# Refining a minibinder against a transcriptional repressor

The starting design is a helical minibinder of 63 residues, set against a transcriptional repressor from Candidatus Stercoripulliclostridium. All structures and binding outcomes described here are computed predictions, not measurements.

Starting design: SEAAEFRRLMILVRYMDMAREAEENGEEFDTSKYTAAEIEDAERNRGNYEEIKRLFEEQLARQ

Target: MRNTVQRDLIYKVVCDSSDHPAAETVYARARAVMPNISLGTVYRNLKLLVSLGKVREIPLASGGSRFDKTVMAHAHFRCRVCGEVTDAEVNSIDALAEELRSGSGFEAESTEVMFTGICLKCRAKEKKAV

Modelled complex:
Amino acid sequence: MRNTVQRDLIYKVVCDSSDHPAAETVYARARAVMPNISLGTVYRNLKLLVSLGKVREIPLASGGSRFDKTVMAHAHFRCRVCGEVTDAEVNSIDALAEELRSGSGFEAESTEVMFTGICLKCRAKEKKAV
Amino acid sequence: SEAAEFRRLMILVRYMDMAREAEENGEEFDTSKYTAAEIEDAERNRGNYEEIKRLFEEQLARQ
């Protein structure tokens, strides 16, 4: 039962987070509510929540993962300068899967769309440096 | 590097937390997701958990 209380907290932290937090960020935020929670508990529960389909894991090429409360297929934008991952509003993701199915007969079990570029904040800094 | 040391401390804290939880539950600790170097580092530092956790949390606060 202790795992259920801790898991509910970790789930709430992810759900209340809009920045797609890393495991250590979830840990820092969970400690504000449950100061004695361990990093190991946070990591194990994040992996469990992913396996249960309640949280989506976004693996990064640089290593580690980000965690996303939104489990339905949607797009993300990763800034290659600062590393921030944000939701990308792209309305055609379901249409891509349907196009694949109707065109090739493949049935996708999941669709991942990651845009990589330079975010608006970093673009502003880059323009100043030019 | 500071980023590499932060990652090292995070792995150590996670390892030692999960090892302690396995012992508390009467379970064998599963080390299959750690490298041999990570295991050696963690086992070398078992008696130093509180200091390592303090260092990790200090560096985490700077993130």
């Amino acid at each position: 039962m202790r795992n259920t209380v801790q898991r509910d907290l970790i789930y709430k932290v992810v759900c209340d987070s809009s920045d797609h937090p890393a495991a250590e960020t979830v840990y820092a935020r969970a400690r504000a509510v449950m100061p004695n929670i361990s990093l190991g508990t946070v990591y194990r529960n994040l992996k469990l929540l992913v396996s249960l389909g309640k949280v989506r894991e976004i693996p990064l090429a640089s290593g580690g993962s980000r965690f996303d409360k939104t489990v339905m297929a949607h797009a993300h934008f990763r800034c290659r300068v600062c590393g921030e991952v944000t939701d990308a509003e792209v309305n055609s993701i379901d249409a891509l899967a349907e196009e694949l199915r109707s065109g090739s007969g493949f049935e996708a079990e999941s669709t991942e769309v990651m845009f990589t570029g330079i975010c608006l904040k970093c673009r502003a800094k880059e323009k100043k440096a030019v | 590097s500071e980023a590499a040391e932060f990652r090292r401390l995070m792995i150590l804290v996670r390892y030692m937390d999960m090892a302690r939880e396995a012992e508390e539950n009467g379970e064998e600790f599963d080390t299959s997701k750690y490298t041999a170097a990570e295991i050696e580092d963690a086992e070398r530092n078992r008696g130093n958990y509180e200091e390592i956790k303090r260092l990790f949390e200090e560096q985490l606060a700077r993130q």

Two binder helices form the interface. Helix 1 runs from the target's Glu24 past its Ser38, Leu39 and Gly40 to its Tyr43 and Arg44. Helix 3 lies against the target's Glu24, Tyr27 and Arg31 and also reaches its Leu39.

Every replacement is in the binder. Each variant is built from, and compared with, the best design so far, called the reference.

1. K53L and L60I change helix 3, where Lys53 grazes target Tyr27 and Leu60 rests against target Glu24 and Tyr27. The pair is predicted to be harmful. The variant has no reliable placement on the target, so contacts cannot show whether the lost charge or the altered branching matters.

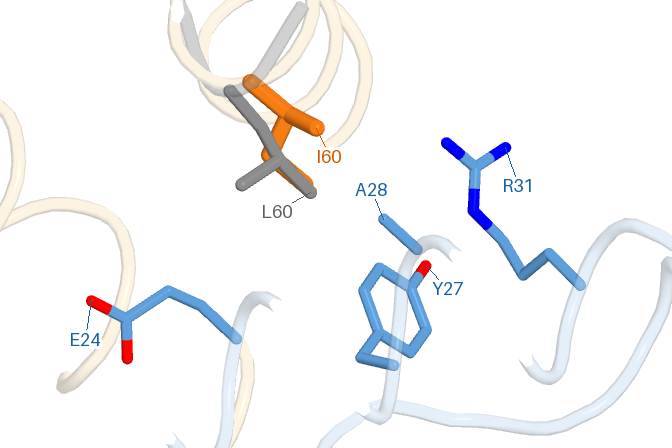
L60I overlaid on the reference pose, with the old side chain gray, the new one orange, and target Glu24, Tyr27, Ala28 and Arg31 blue. Only one of the repeated predictions is pictured each time, with dashes for its possible hydrogen bonds; some don't hold up in repeat predictions, and the text doesn't count them.

2. D17N and R20Y alter helix 1. Asp17 sits against target Ser38 and Gly40 and hydrogen-bonds to the backbone of target Leu39 and Gly40, while Arg20 only brushes that serine. This variant comes out behind in the prediction, and its position is uncertain. Weaker backbone bonding is a possible cause, though the new tyrosine could also contribute.

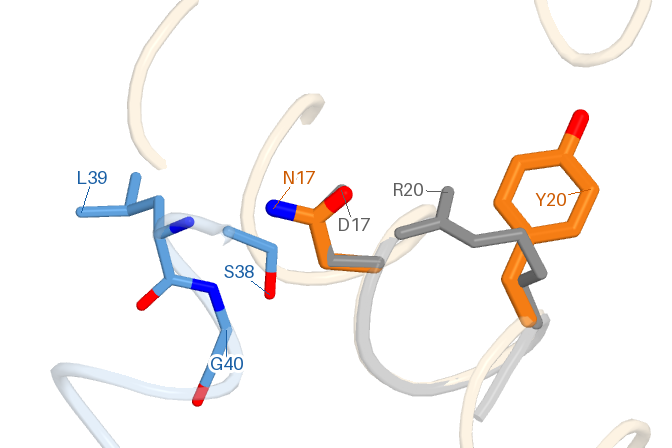
D17N and R20Y on the reference pose, beside target Ser38, Leu39 and Gly40.

3. M18L replaces a methionine touching target Gly40, and E57D shortens a glutamate that hydrogen-bonds to target Tyr27 and forms a salt bridge with target Arg31. The combination is predicted to be helpful and becomes the reference. Leu18 reaches target Tyr43 as well as Gly40, and Asp57 keeps both polar links. Binder Lys53 gains a hydrogen bond to target Tyr27 but nears the like charge of Arg31, and binder Asp17 stops packing against target Ser38. Fuller packing or a less flexible acid could explain the gain, but neither replacement can be credited alone.

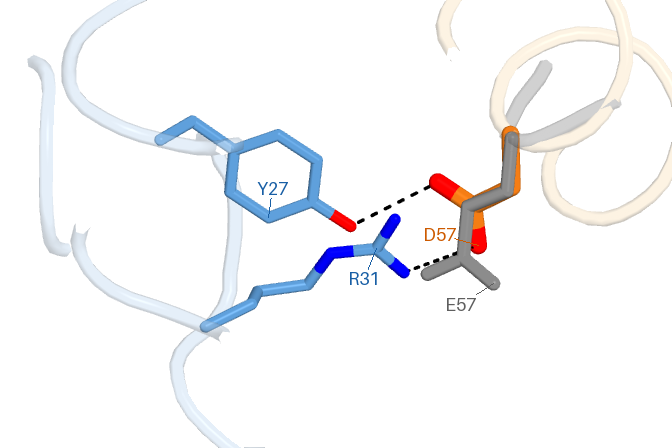
E57D with target Tyr27 and Arg31.

4. L60F puts an aromatic ring in place of the leucine now nestled against target Glu24, Tyr27 and Ala28. It is predicted to be severely damaging, and no dependable binding arrangement emerges. The surface of this target helix probably has room for a leucine but not for a larger, rigid ring.

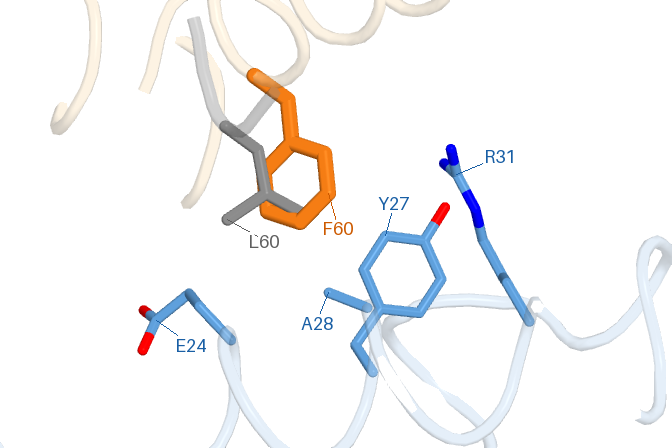
L60F among target Glu24, Tyr27, Ala28 and Arg31.

5. D57G and L60A trim two side chains on helix 3: the aspartate linked to target Tyr27 and Arg31, and the leucine lying over target Glu24, Tyr27 and Ala28. In the prediction this variant falls far behind, without a convincing fit. Lost charge pairing, lost packing and glycine's tendency to loosen a helix are all plausible contributors.

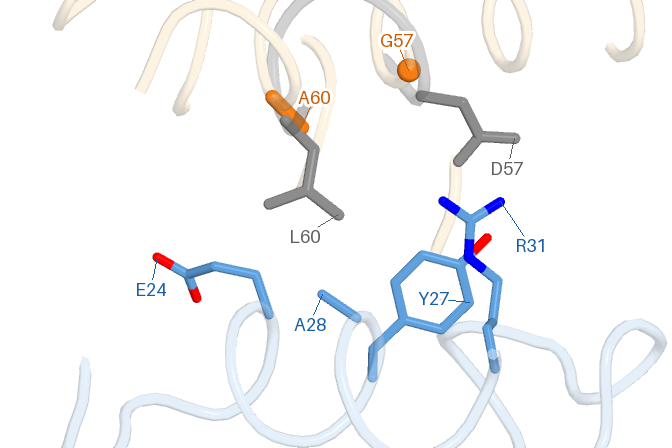
D57G and L60A on the reference pose, facing target Glu24, Tyr27, Ala28 and Arg31.

6. D57Y exchanges the acid that bonds with target Tyr27 and Arg31 for a tyrosine. The replacement is predicted to be very harmful, leaving the binder's placement unresolved. Tyrosine can form hydrogen bonds, but it is bulky and uncharged, which likely makes it a poor partner for the target's arginine here.

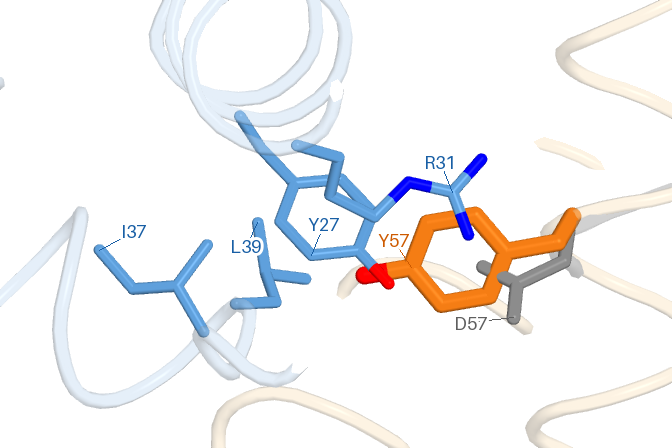
D57Y on the reference pose, near target Tyr27, Arg31, Ile37 and Leu39.

7. D17N, this time alone, changes the aspartate that hydrogen-bonds to the backbone of target Leu39 and Gly40. It comes out far behind in the prediction, with no trustworthy pose. Those target residues begin a helix, where exposed backbone NH groups and a partial positive charge welcome a carboxylate. Asparagine has nearly the same shape, so the result suggests that the charge and its paired acceptor oxygens are what count.

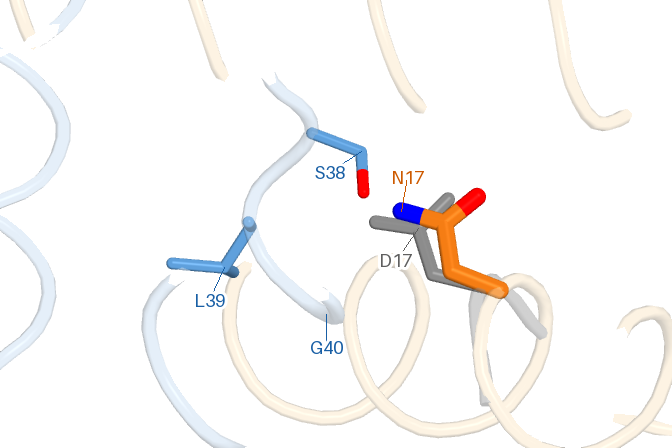
D17N on the reference pose, next to target Ser38, Leu39 and Gly40.

8. E21K reverses the charge of a glutamate salt-bridged to target Arg44, while L60F enlarges the leucine on target Glu24, Tyr27 and Ala28. Together they are predicted to be highly damaging, and the complex is poorly defined. Lysine may repel the arginine, but L60F already carries a large penalty alone, so this says little about binder position 21.

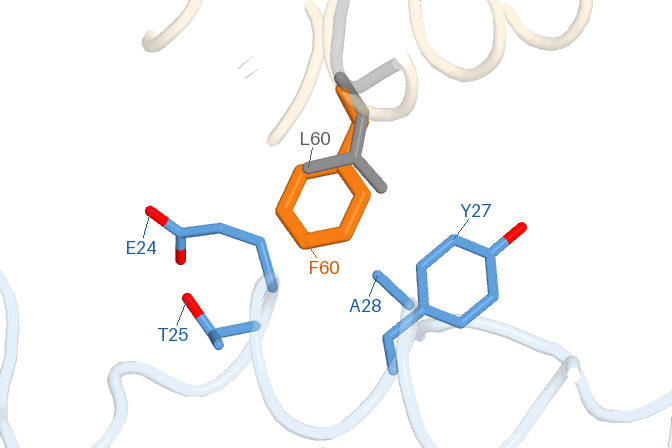
L60F on the reference pose, with target Glu24, Thr25, Tyr27 and Ala28.

9. V13A and F56M change two residues that meet target Leu39 from different helices, with Phe56 also touching target Tyr27. The prediction puts this variant far behind and gives it no settled position. A smaller side chain on one side and a more flexible one on the other probably loosen the hydrophobic cover over the target's leucine, though their shares are unknown.

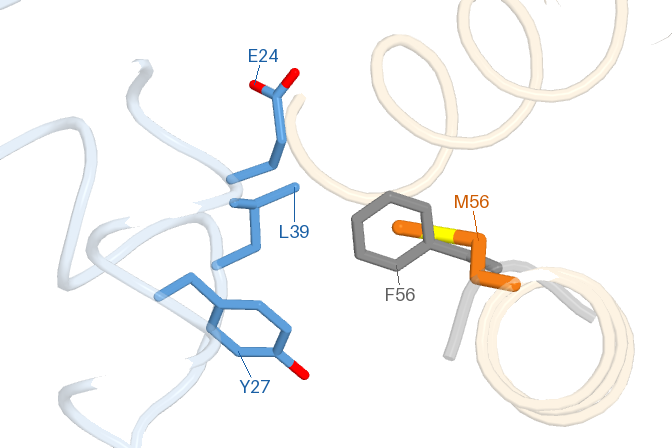
F56M on the reference pose, against target Glu24, Tyr27 and Leu39.

10. D17E lengthens the acid bonded to the backbone of target Leu39 and Gly40, and L18D puts another acid where leucine meets target Gly40 and Tyr43. The pair is predicted to be harmful. Glu17 keeps only the bond to target Leu39, while Asp18 trades the leucine's packing for a salt bridge to target Arg44. Binder Glu21 gains a hydrogen bond to target Ser38 and stops packing against Arg44, and binder Val13 and Phe56 both lose target Leu39. The new polar links apparently do not repay the lost fit.

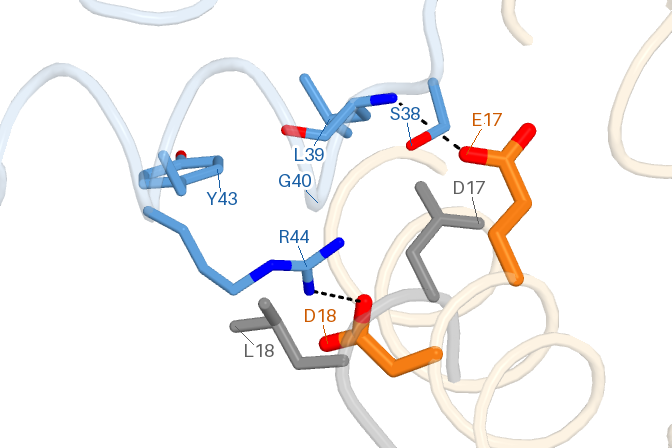
D17E and L18D with target Ser38, Leu39, Gly40, Tyr43 and Arg44.

11. F56D substitutes a small acid for the ring lying against target Tyr27 and Leu39. This is predicted to be strongly damaging, and the binder cannot be placed with confidence. The likely reason is that a broad nonpolar surface gives way to a charge that is costly to bury.

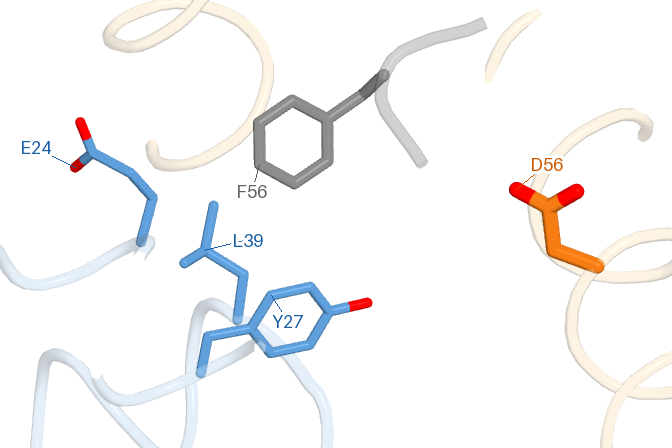
F56D on the reference pose, near target Glu24, Tyr27 and Leu39.

12. D57Q turns the partner of target Tyr27 and Arg31 into a neutral amide. The variant trails far behind in the prediction and lacks a clear binding mode. Glutamate, which is similar in size to glutamine, makes both contacts in the starting design, so the missing negative charge is a better explanation than length.

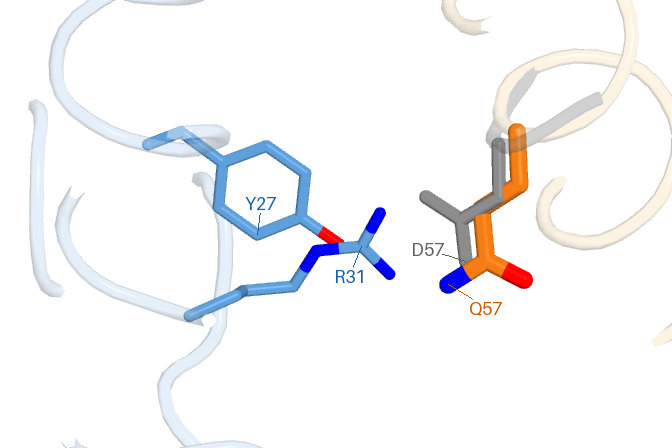
D57Q on the reference pose, beside target Tyr27 and Arg31.

13. R14F replaces an arginine lying along target Leu39 and Tyr43, and L18N replaces the leucine on target Gly40 and Tyr43. These replacements are predicted to be very harmful as a pair. With no reliable complex to inspect, a poorly fitting ring and a polar amide in a packing position both remain possible causes.

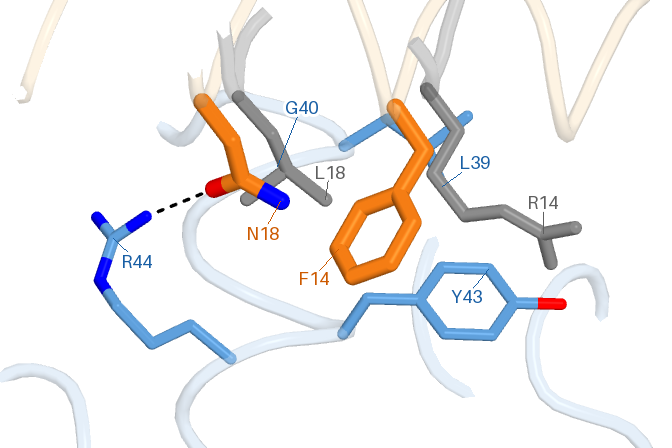
R14F and L18N with target Leu39, Gly40, Tyr43 and Arg44.

14. L18H alone changes the leucine that contacts target Gly40 and Tyr43. It comes out behind in the prediction. His18 loses both contacts and merely skims target Arg44. Binder Glu21 exchanges its packing against that arginine for hydrogen bonds to target Ser38 and Thr41, and binder Asp57 loses its bond to target Tyr27. In line with the aspartate and asparagine variants, binder position 18 seems to prefer a nonpolar side chain.

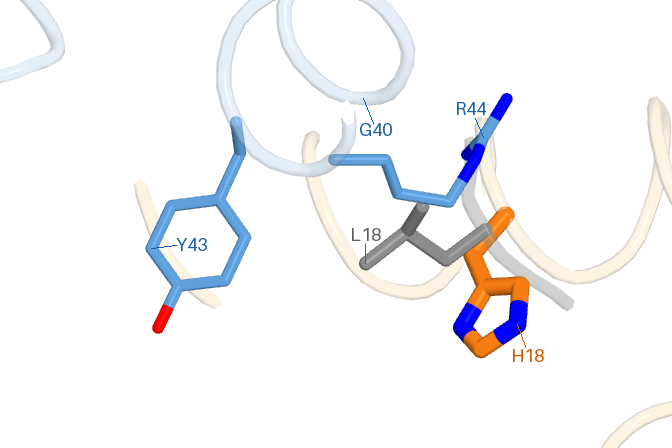
L18H near target Gly40, Tyr43 and Arg44.

15. K33D reverses a charge in a binder loop, where the lysine makes only glancing contact with target Tyr43. The replacement is predicted to be advantageous and is carried forward. Asp33 touches the tyrosine just as lightly, so the contacts do not explain the gain. One possibility is that an acid better suits the positively charged target helix bearing Arg44 and Lys47.

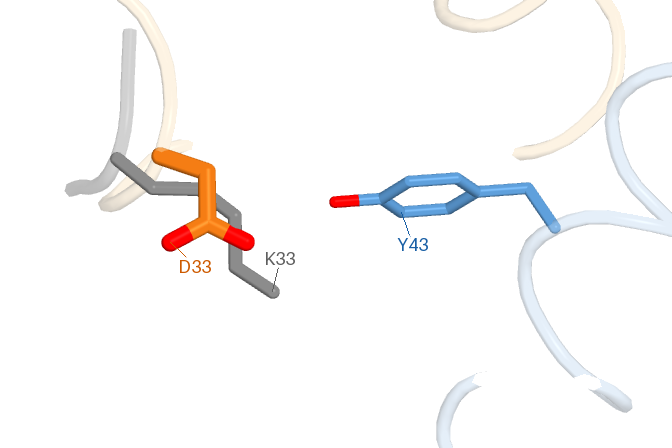
K33D beside target Tyr43.

16. M10S places a small hydroxyl side chain on helix 1, where methionine leans against target Glu24. The variant comes out ahead in the prediction and becomes the reference. Ser10 keeps that contact and adds a hydrogen bond to the glutamate, which binder Phe56 now touches too. A polar partner for this acid seems to outweigh two losses: the packing of binder Glu21 against target Arg44, and the bond from binder Asp57 to target Tyr27.

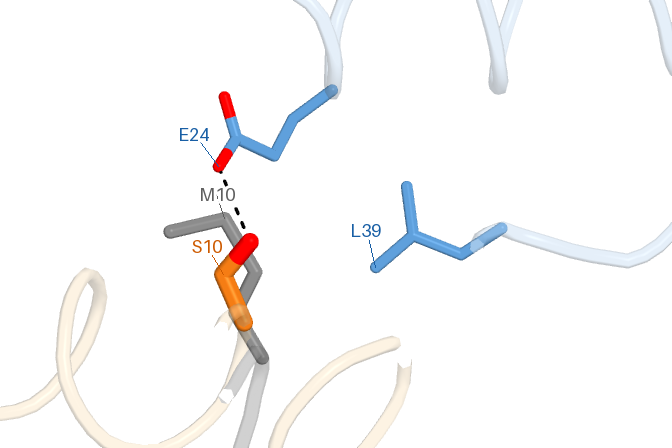
M10S with target Glu24 and Leu39.

17. L12M in helix 1 and D41E in helix 2 change residues that have no lasting contact with the target. They are predicted to be harmless but bring no gain, so the reference stands. Neither new side chain engages the target, and such conservative changes probably leave the fold much as it is.

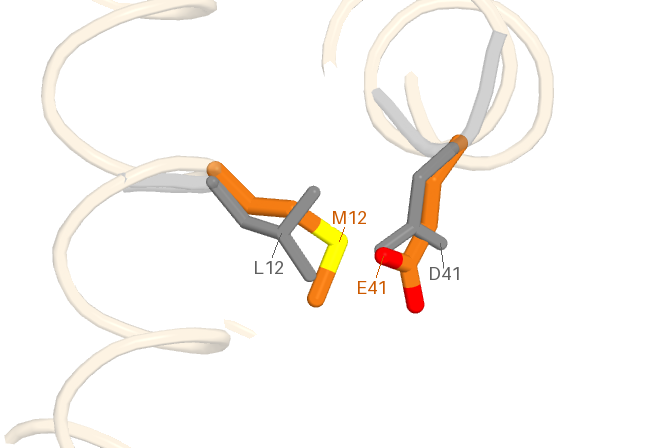
L12M and D41E, with no target residue close enough to be drawn.

18. R14M replaces the arginine that lies on target Leu39 and Tyr43 and, in the current reference, also forms a salt bridge with target Glu24. It is predicted to be tolerated, finishing about level, and is not adopted. Met14 preserves both packing contacts without the bridge, which suggests that the arginine serves largely through its long, flexible stem.

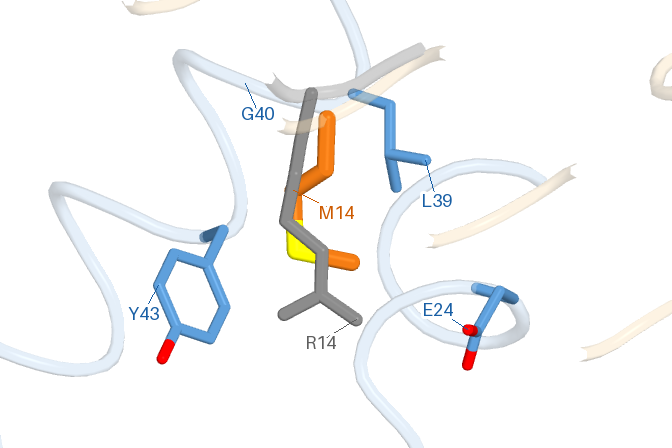
R14M among target Glu24, Leu39, Gly40 and Tyr43.

19. R14M is now paired with Y34F. The arginine contacts target Glu24, Leu39 and Tyr43, whereas Tyr34, in the binder's loop, has no persistent target partner. The pair is predicted to be helpful, and both replacements are kept. Met14 again rests on target Leu39 and Tyr43, while new hydrogen bonds join binder Glu21 to target Ser38 and Thr41, and binder Asp33 to target Tyr43. Since R14M alone makes little difference, the gain points to Y34F, by itself or together with the methionine. Phe34 has no steady target contact either, so it may act by adjusting how the loop sits.

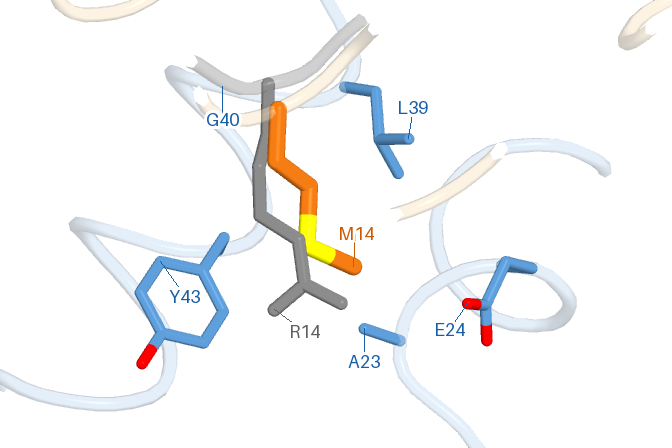
R14M with target Ala23, Glu24, Leu39, Gly40 and Tyr43.

The best design overall is variant 19, carrying M10S, R14M, M18L, K33D, Y34F and E57D. It comes out far ahead of the starting design in the prediction, and its interface is modelled with confidence.

Final design: SEAAEFRRLSILVMYMDLAREAEENGEEFDTSDFTAAEIEDAERNRGNYEEIKRLFDEQLARQ

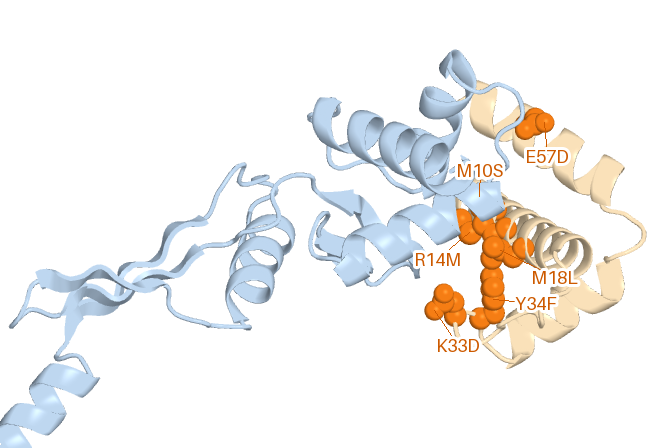
The whole final complex, with the target pale blue, the binder pale orange, and side chains that differ from the start as orange spheres.

The predictions favor a binder with two acidic anchors. Asp17 caps the target helix that begins at Leu39 and Gly40, and an acid at binder position 57 pairs with target Arg31. Between them, target Leu39 and Tyr43 are best met by nonpolar surfaces from the binder: Val13, a long flexible chain at 14, leucine at 18 and the ring of Phe56. Binder Leu60 supplies a side chain of suitable size for target Tyr27 and Ala28.

Around this core, the favored design uses polar partners. Binder Ser10 and Arg7 engage target Glu24, binder Glu21 bonds to target Ser38 and Thr41, and binder Asp33, with Phe34 beside it, reaches target Tyr43. In the binder, the predictions argue against neutralizing either anchor, even with a similar amide, putting polar side chains at 18 or 56, or placing a bulky ring at 60. They also discourage trading the packing around target Leu39 for extra polar bonds.